NrdR is a bacterial transcriptional repressor that regulates ribonucleotide reductase genes. The site considered here consists mainly of two helical stretches and the loop between them, where hydrophobic side chains lie among charged ones.

Target sequence: MRCPFCGGSEDKVMETRVSRDGGEIRRRRECESCARRYTTYERIEESMPLVVKNDGRREPFDRAKIEHGLMAAVAKRPVSRDQVAALALEVEREIADLGVSEIASRDIGERVLPRLRAVDQVAYVRFASIYRDFRDLEGFEKELDALRNDTGPHPISDERTDKHVAIDPAERTG

The binder was a helical miniprotein of 82 residues.

Starting sequence: SRRKYRITLIYAWFLLNRIGAKYTDDPDNKKRAEKQIESAKKEAEKYGVADKLEKLGKEFDEDPDKSILKFVELVAMALKMA

Structure prediction before any mutation:
């Protein structure tokens, strides 16, 4: 550690103590160049990034804001509060695992969208209105076509083809 | 019909962008949504439904939550159409 008094790089640790809450390690050091003593602290770096808003402002990461946005997206849909909470937790966990110091708010939305699509396709489109750049009507139409054709298995359910909305055979030819 | 499908899509697109413009905290996203609202109005004129789109806009201003439900219904209708 560089000495704050003389700038020497060599020191001897005289004492090590763990803080009362266990969150810091305190070390008493002696500079081998000037013999002056000083204290250093060692703690785990915070793992959650700052959220960079589109206007460039930075704010703390807050899972509750993700949950709030999701509750608006699933209004009057068959989606439970527990499903919303689980989705927000999964996104928080994924973001923490990135190990980055900052993340754009748009990138958070992009991680929410696939999970929301697996839960409720209509809520997915509603949420996407904020976080996806649909440049025109044709882009919006393509997204709906992708939803219509998504009949493959999903981690949550294999019952996509028997949803409450019946597909009329006439719709396939119109 | 294809005409009915296009009109349903225009209504859903209009409401989607009204929702985005109302709830976004990003000025650039709001400006883009407002541009798409004007685009939706032009599309509605092509199909002769400009007055109905104006009515949807007034309904959104009066009760946005009810219009969110209507958006969900319009998307469901569009998904059933070919």
């Amino acid at each position: 550690m560089r000495c704050p008094f003389c700038g020497g790089s060599e020191d001897k640790v005289m004492e090590t103590r763990v803080s009362r809450d266990g969150g810091e390690i305190r070390r008493r050091r002696e500079c081998e160049s000037c013999a002056r003593r000083y204290t250093t602290y060692e703690r785990i770096e915070e793992s959650m990034p700052l959220v960079v808003k589109n206007d460039g402002r930075r704010e703390p990461f807050d899972r509750a804001k993700i949950e709030h946005g999701l509750m608006a997206a699933v209004a009057k849909r068959p989606v439970s509060r527990d499903q919303v909470a689980a989705l927000a937790l999964e996104v928080e966990r994924e973001i923490a695992d990135l190990g980055v110091s900052e993340i754009a708010s748009r990138d958070i939305g992009e991680r929410v969208l696939p999970r929301l699509r697996a839960v409720d396709q209509v809520a997915y489109v509603r949420f996407a209105s904020i976080y996806r750049d649909f440049r025109d009507l044709e882009g919006f139409e393509k997204e709906l076509d992708a939803l219509r054709n998504d009949t493959g298995p999903h981690p949550i359910s294999d019952e996509r083809t028997d949803k409450h909305v019946a597909i009329d055979p006439a719709e396939r030819t119109g | 019909s294809r005409r009915k499908y296009r009109i349903t899509l225009i209504y859903a697109w209009f409401l989607l962008n009204r929702i985005g413009a109302k709830y976004t905290d990003d000025p650039d996203n709001k400006k883009r949504a407002e541009k798409q609202i004007e685009s939706a109005k032009k599309e509605a004129e092509k199909y002769g439904v400009a007055d109905k789109l104006e009515k949807l806009g007034k309904e959104f201003d009066e009760d946005p939550d009810k219009s969110i439900l209507k958006f969900v219904e319009l998307v469901a209708m569009a998904l059933k159409m070919a």

All structures were computed, and the effects on binding are predictions that have not been checked by experiment.

In the starting design, binder helix 1 laid L9, A12, W13 and L16 against the patch around target F140, while binder Y5 and R6 made polar contacts with target E141. From helix 4, binder V72 met target R77 and V122, and binder L79 met target L144 and R148. Each mutant was compared with the parent, the best design up to that point.

## Mutant 1: L69A

Binder L69, in helix 4, rested against target K76 and was shortened to alanine. The mutant ranked about level with the parent and was not kept. A69 had no lasting contact with the target, which suggested that the leucine's contact had contributed little.

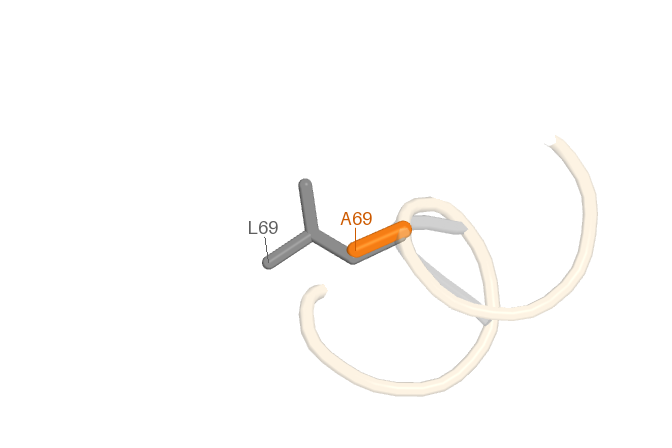
L69A, with the old binder overlaid on the new pose, the old side chain gray and the new one orange; target residues, blue in other close-ups, are too distant to appear. Dashes in these pictures mark polar contacts in a single prediction; the text follows the consensus of the predictions, so the two can differ.

## Mutant 2: G20A

In helix 1, binder G20 only grazed target S129. Replacing it with alanine gave a design that ranked higher and became the parent. A20 packed against S129, so its methyl group probably filled a small gap. Alanine also favors a helix more than glycine does, which may have helped.

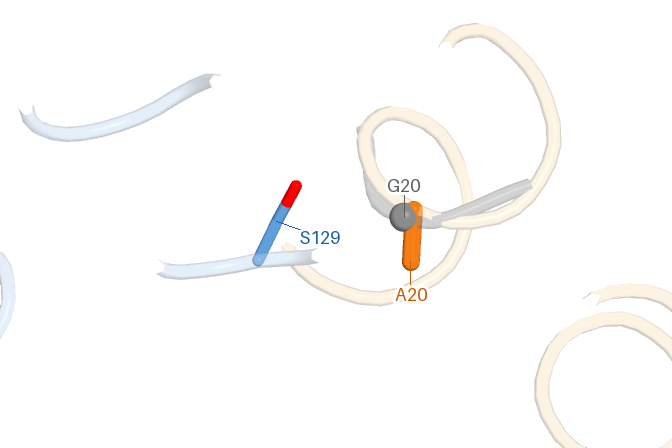
G20A beside target S129, with the old binder overlaid on the new pose.

## Mutant 3: M77E

Glutamate replaced binder M77, a helix 4 residue that lay against P169 near the target's C terminus. The ranking hardly moved, and the parent stayed. E77 found no steady partner, while binder I68 gained contact with target R126. The methionine's contact was apparently either minor or offset.

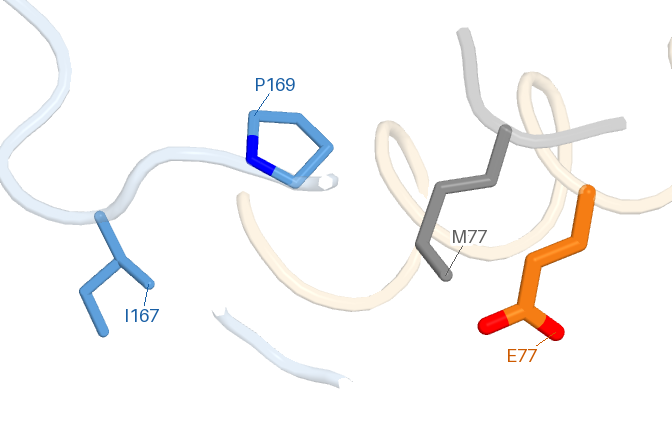
M77E near target I167 and P169.

## Mutant 4: E73S

Binder E73, also in helix 4, touched target I167 and was changed to serine. This mutant ranked much like the parent and was set aside. The serine made no persistent target contact. A charged side chain is an indifferent partner for isoleucine, so there was probably little to lose.

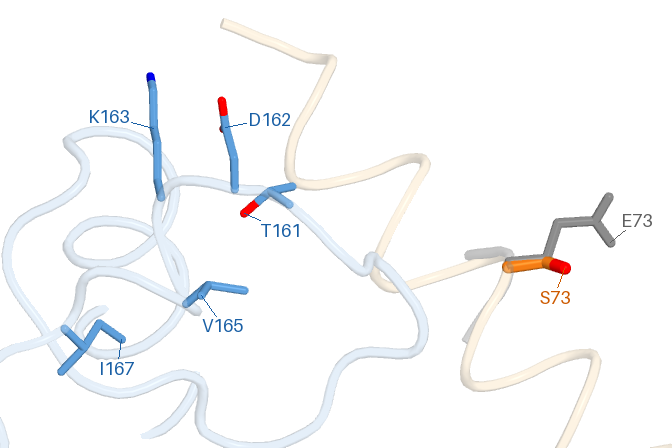
E73S with target T161, D162, K163, V165 and I167.

## Mutant 5: T8Q

Binder T8 in helix 1, which just brushed target P169, was exchanged for glutamine. The rank was essentially unchanged, and the edit was dropped. The longer Q8 reached P169 more fully, and binder R2 formed a salt bridge with target E141. These added contacts brought no evident benefit.

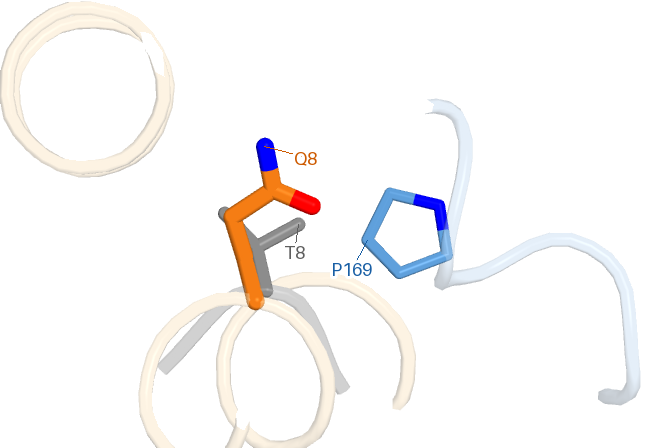
T8Q beside target P169.

## Mutant 6: R6F

In helix 1, binder R6 formed a salt bridge with target E141. With phenylalanine in its place, the design ranked alongside the parent, which was retained. The binder shifted, and F6 settled against target L137. Binder A82 gained contact with target R148, while binder E73 left target I167. The new hydrophobic packing may have compensated for the lost charge pair.

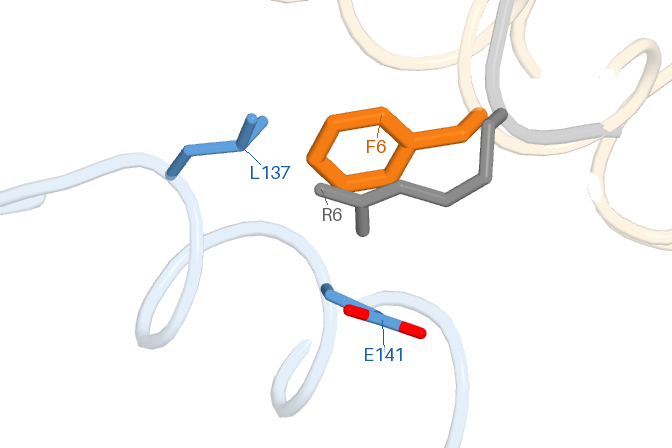
R6F with target L137 and E141.

## Mutant 7: N29Y

Tyrosine replaced binder N29, a helix 2 residue in glancing contact with target I130. No real change in rank followed, so the parent stood. In a shifted pose, Y29 lay against target I130 and D133 and hydrogen-bonded to the backbone of target S129. Losses elsewhere, including the hydrogen bond from binder Q36 to the target R135 backbone, may have canceled these gains.

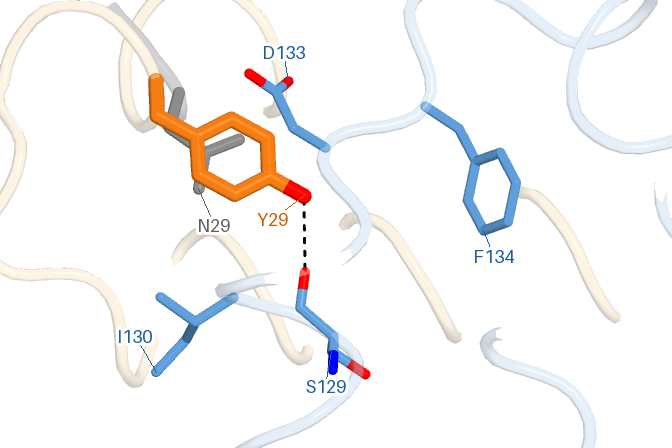
N29Y with target S129, I130, D133 and F134.

## Mutant 8: K80Y

Binder K80 in helix 4 had no stable target contact and was changed to tyrosine. The mutant ranked about the same and was not carried forward. Y80 found no partner either, and binder E73 lost its contact with target I167. The aromatic ring presumably had no suitable surface to cover.

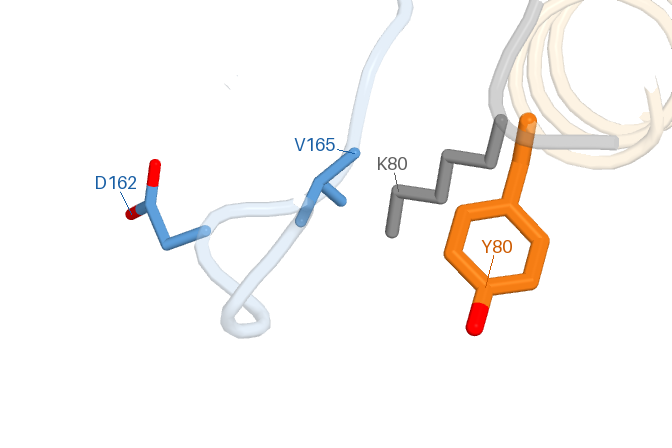
K80Y near target D162 and V165.

## Mutant 9: L16W

Binder L16, in helix 1, sat against target S129, F134 and F140. Enlarging it to tryptophan produced a higher-ranking design, and G20A+L16W became the parent. W16 kept the leucine's partners and also reached target A128 and R132. Its broad indole ring probably filled the space between the target's helices and loop more completely, while suiting the neighboring phenylalanines.

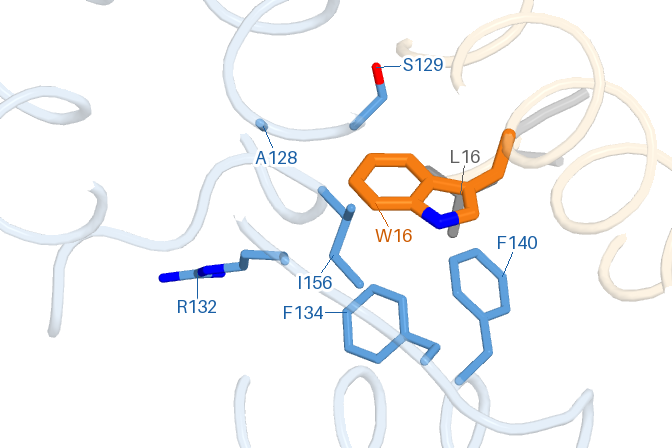
L16W among target A128, S129, R132, F134, F140 and I156.

## Mutant 10: A20Y

Binder A20, whose methyl group met target S129 from helix 1, was replaced by tyrosine. The mutant ranked lower, so alanine was retained. Y20 still touched S129, but the binder moved and its I19 lost contact with that serine. New contacts from binder Q36 and E43 did not make up the difference. Together with the glycine result, this suggested room for a methyl group but not for a large ring.

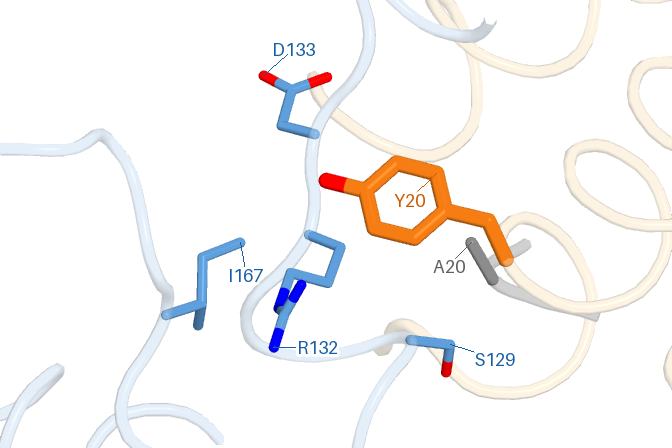
A20Y with target S129, R132, D133 and I167.

## Mutant 11: I19S

The neighboring binder residue, I19, also leaned on target S129 and was changed to serine. This left the ranking about where it was, and the parent remained. S19 hydrogen-bonded to S129, as did the backbone of binder A20. As the pose shifted, binder L9 reached target L144, and binder W16 exchanged target R132 for L147. A small polar residue thus seemed able to trade packing for hydrogen bonding.

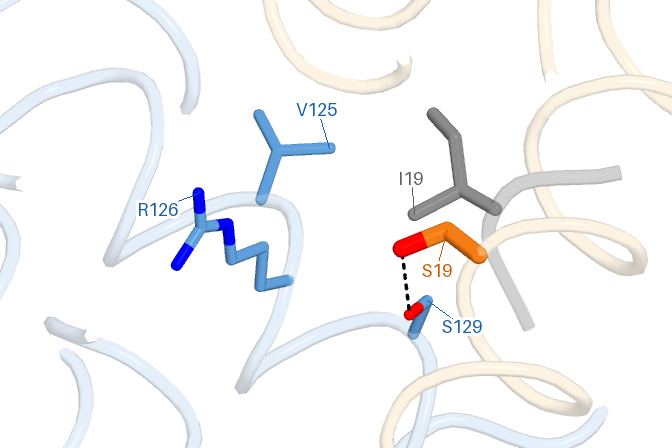
I19S with target V125, R126 and S129.

## Mutant 12: Y23Q

Binder Y23 in helix 1 lay against target R126 and I130 and hydrogen-bonded to the arginine. The glutamine mutant ranked on a par with the parent and was not adopted. Q23 touched both residues but lacked the hydrogen bond, implying that neither that bond nor the ring was essential.

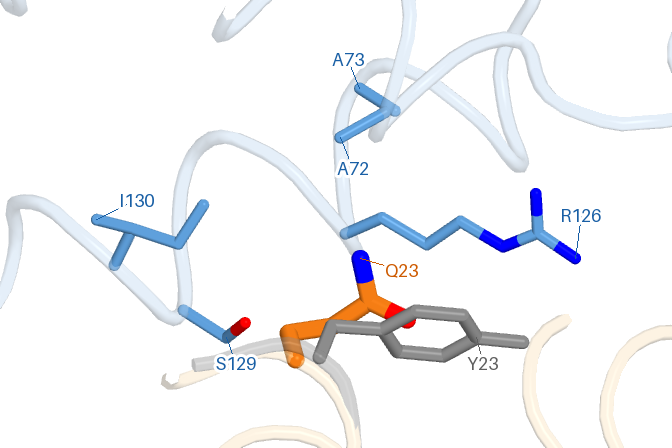
Y23Q with target A72, A73, R126, S129 and I130.

## Mutant 13: V72L

In the parent, binder V72 of helix 4 contacted target Q121 and T161. With leucine there, the design ranked higher, making G20A+L16W+V72L the parent. L72 met target Q121 and V125 in an adjusted pose. Binder L9 and V75 reached target L144, and binder W16 reached target L147, although the backbones of binder A78 and L79 lost their hydrogen bonds to target R148. Better hydrophobic packing along both binder helices probably outweighed that loss.

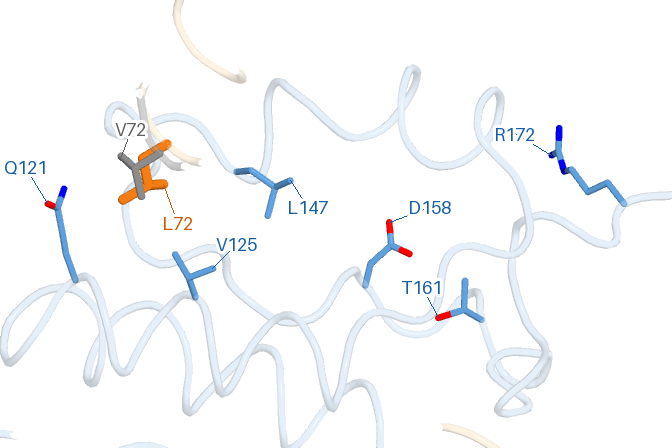
V72L with target Q121, V125, L147, D158, T161 and R172.

## Mutant 14: L9E

Glutamate replaced binder L9, which projected from helix 1 among target L137, F140, E141 and L144. The result ranked lower than the parent and was discarded. The pose shifted, and E9 kept contact only with E141, placing like charges close together. Repulsion and the loss of hydrophobic packing probably both contributed.

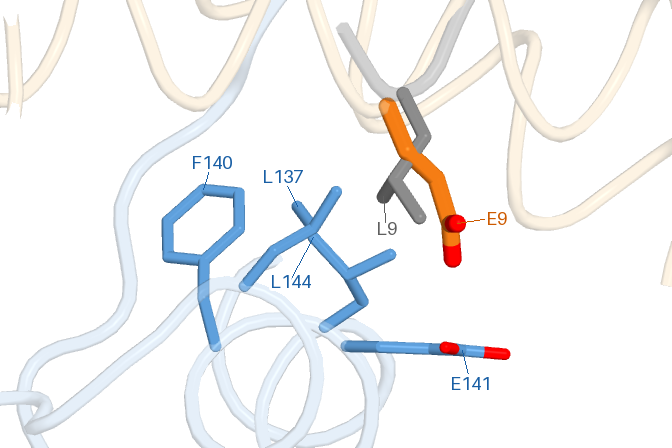
L9E among target L137, F140, E141 and L144.

## Mutant 15: I19H

Binder I19 in helix 1, now touching target V125 as well as S129, was changed to histidine. This mutant ranked far lower, and the parent was kept. In the altered pose, H19 merely skimmed target D168, P169 and A170. Binder Y5 lost target E141 and binder L9 lost target L137. Binder R2 formed salt bridges with target E141 and D145 but approached the like-charged target R148. Since serine had been tolerated in an earlier parent, the likely problem was histidine's bulky, rigid ring rather than polarity alone.

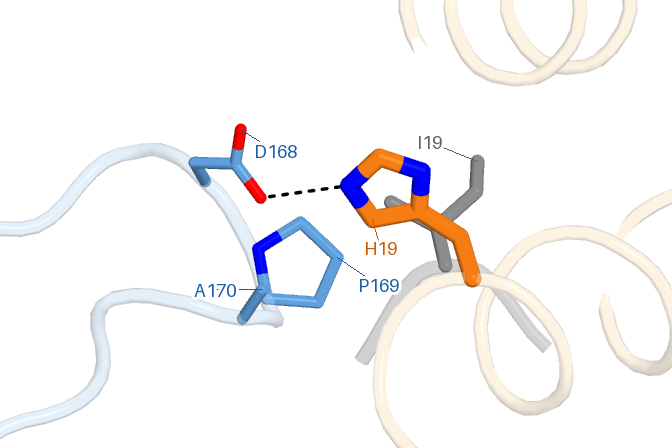
I19H near target D168, P169 and A170, with the old binder overlaid on the new pose.

## Mutant 16: W13Y

Binder W13 in helix 1 covered target F134, D136, L137 and F140. Substituting tyrosine made little difference to the rank, so tryptophan stayed. Y13 packed against D136, L137 and F140 and hydrogen-bonded to the target backbone at F134 and R135, while binder L9 lost contact with target L137 and F140. Polar contacts with the loop may have balanced the reduced packing.

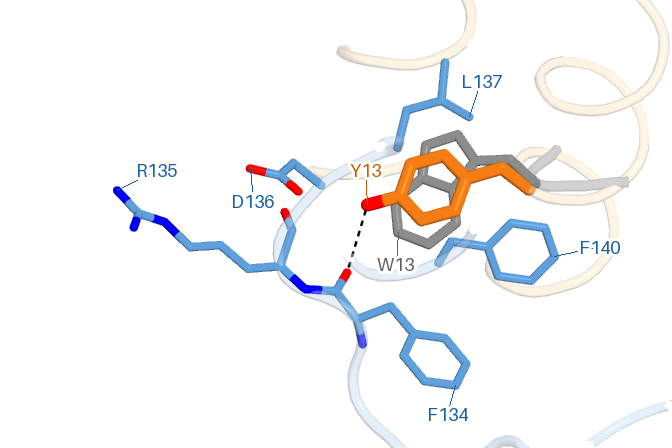
W13Y with target F134, R135, D136, L137 and F140.

## Mutant 17: W16L

Binder W16, which spanned target A128, S129, R132, F134, F140 and L147, was returned to leucine. The reversion ranked lower and was not kept. L16 held only S129, F134 and F140, and in the shifted pose binder L9 lost target L144 and binder L79 lost target D145. The larger ring's reach therefore appeared useful with either valine or leucine at binder position 72.

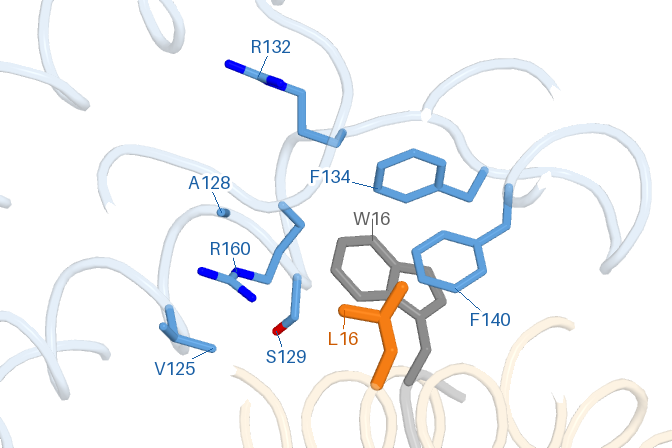
W16L with target V125, A128, S129, R132, F134, F140 and R160.

## The resulting design

The best design overall was G20A+L16W+V72L. It ranked far higher than the starting design, and its interface was predicted with confidence.

Final sequence: SRRKYRITLIYAWFLWNRIAAKYTDDPDNKKRAEKQIESAKKEAEKYGVADKLEKLGKEFDEDPDKSILKFLELVAMALKMA

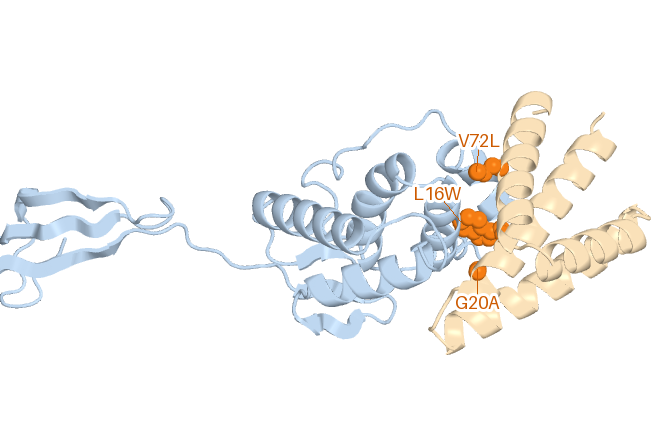
The whole final complex, with the target pale blue, the binder pale orange and the side chains that differ from the start as orange spheres.

The predictions favored a binder that covered the target's hydrophobic surface with two helices. From helix 1, binder L9, A12, W13 and W16 surrounded target F140. From helix 4, binder I68, F71 and L72 met target V125, while binder V75 and L79 met target L144. Polar contacts bordered this core, linking binder Y5 and R6 to target E141, binder R32 to target D133, and binder D65 to target R77 and R126. Several of these positions were never varied, so their roles rested on modeled contacts alone.

Among the binder positions tested, the predictions favored leucine at 9, tryptophan at 16, alanine at 20 and leucine over valine at 72. Position 13 accepted either tryptophan or tyrosine, and position 19 either isoleucine or serine. Edits facing the target's C-terminal stretch from binder positions 8, 73 and 77 made little difference. The changes to avoid were an acidic residue at binder position 9, beside target E141, a return to the smaller leucine at 16, and bulky rings at 19 or 20, where the binder helix passed close to target S129.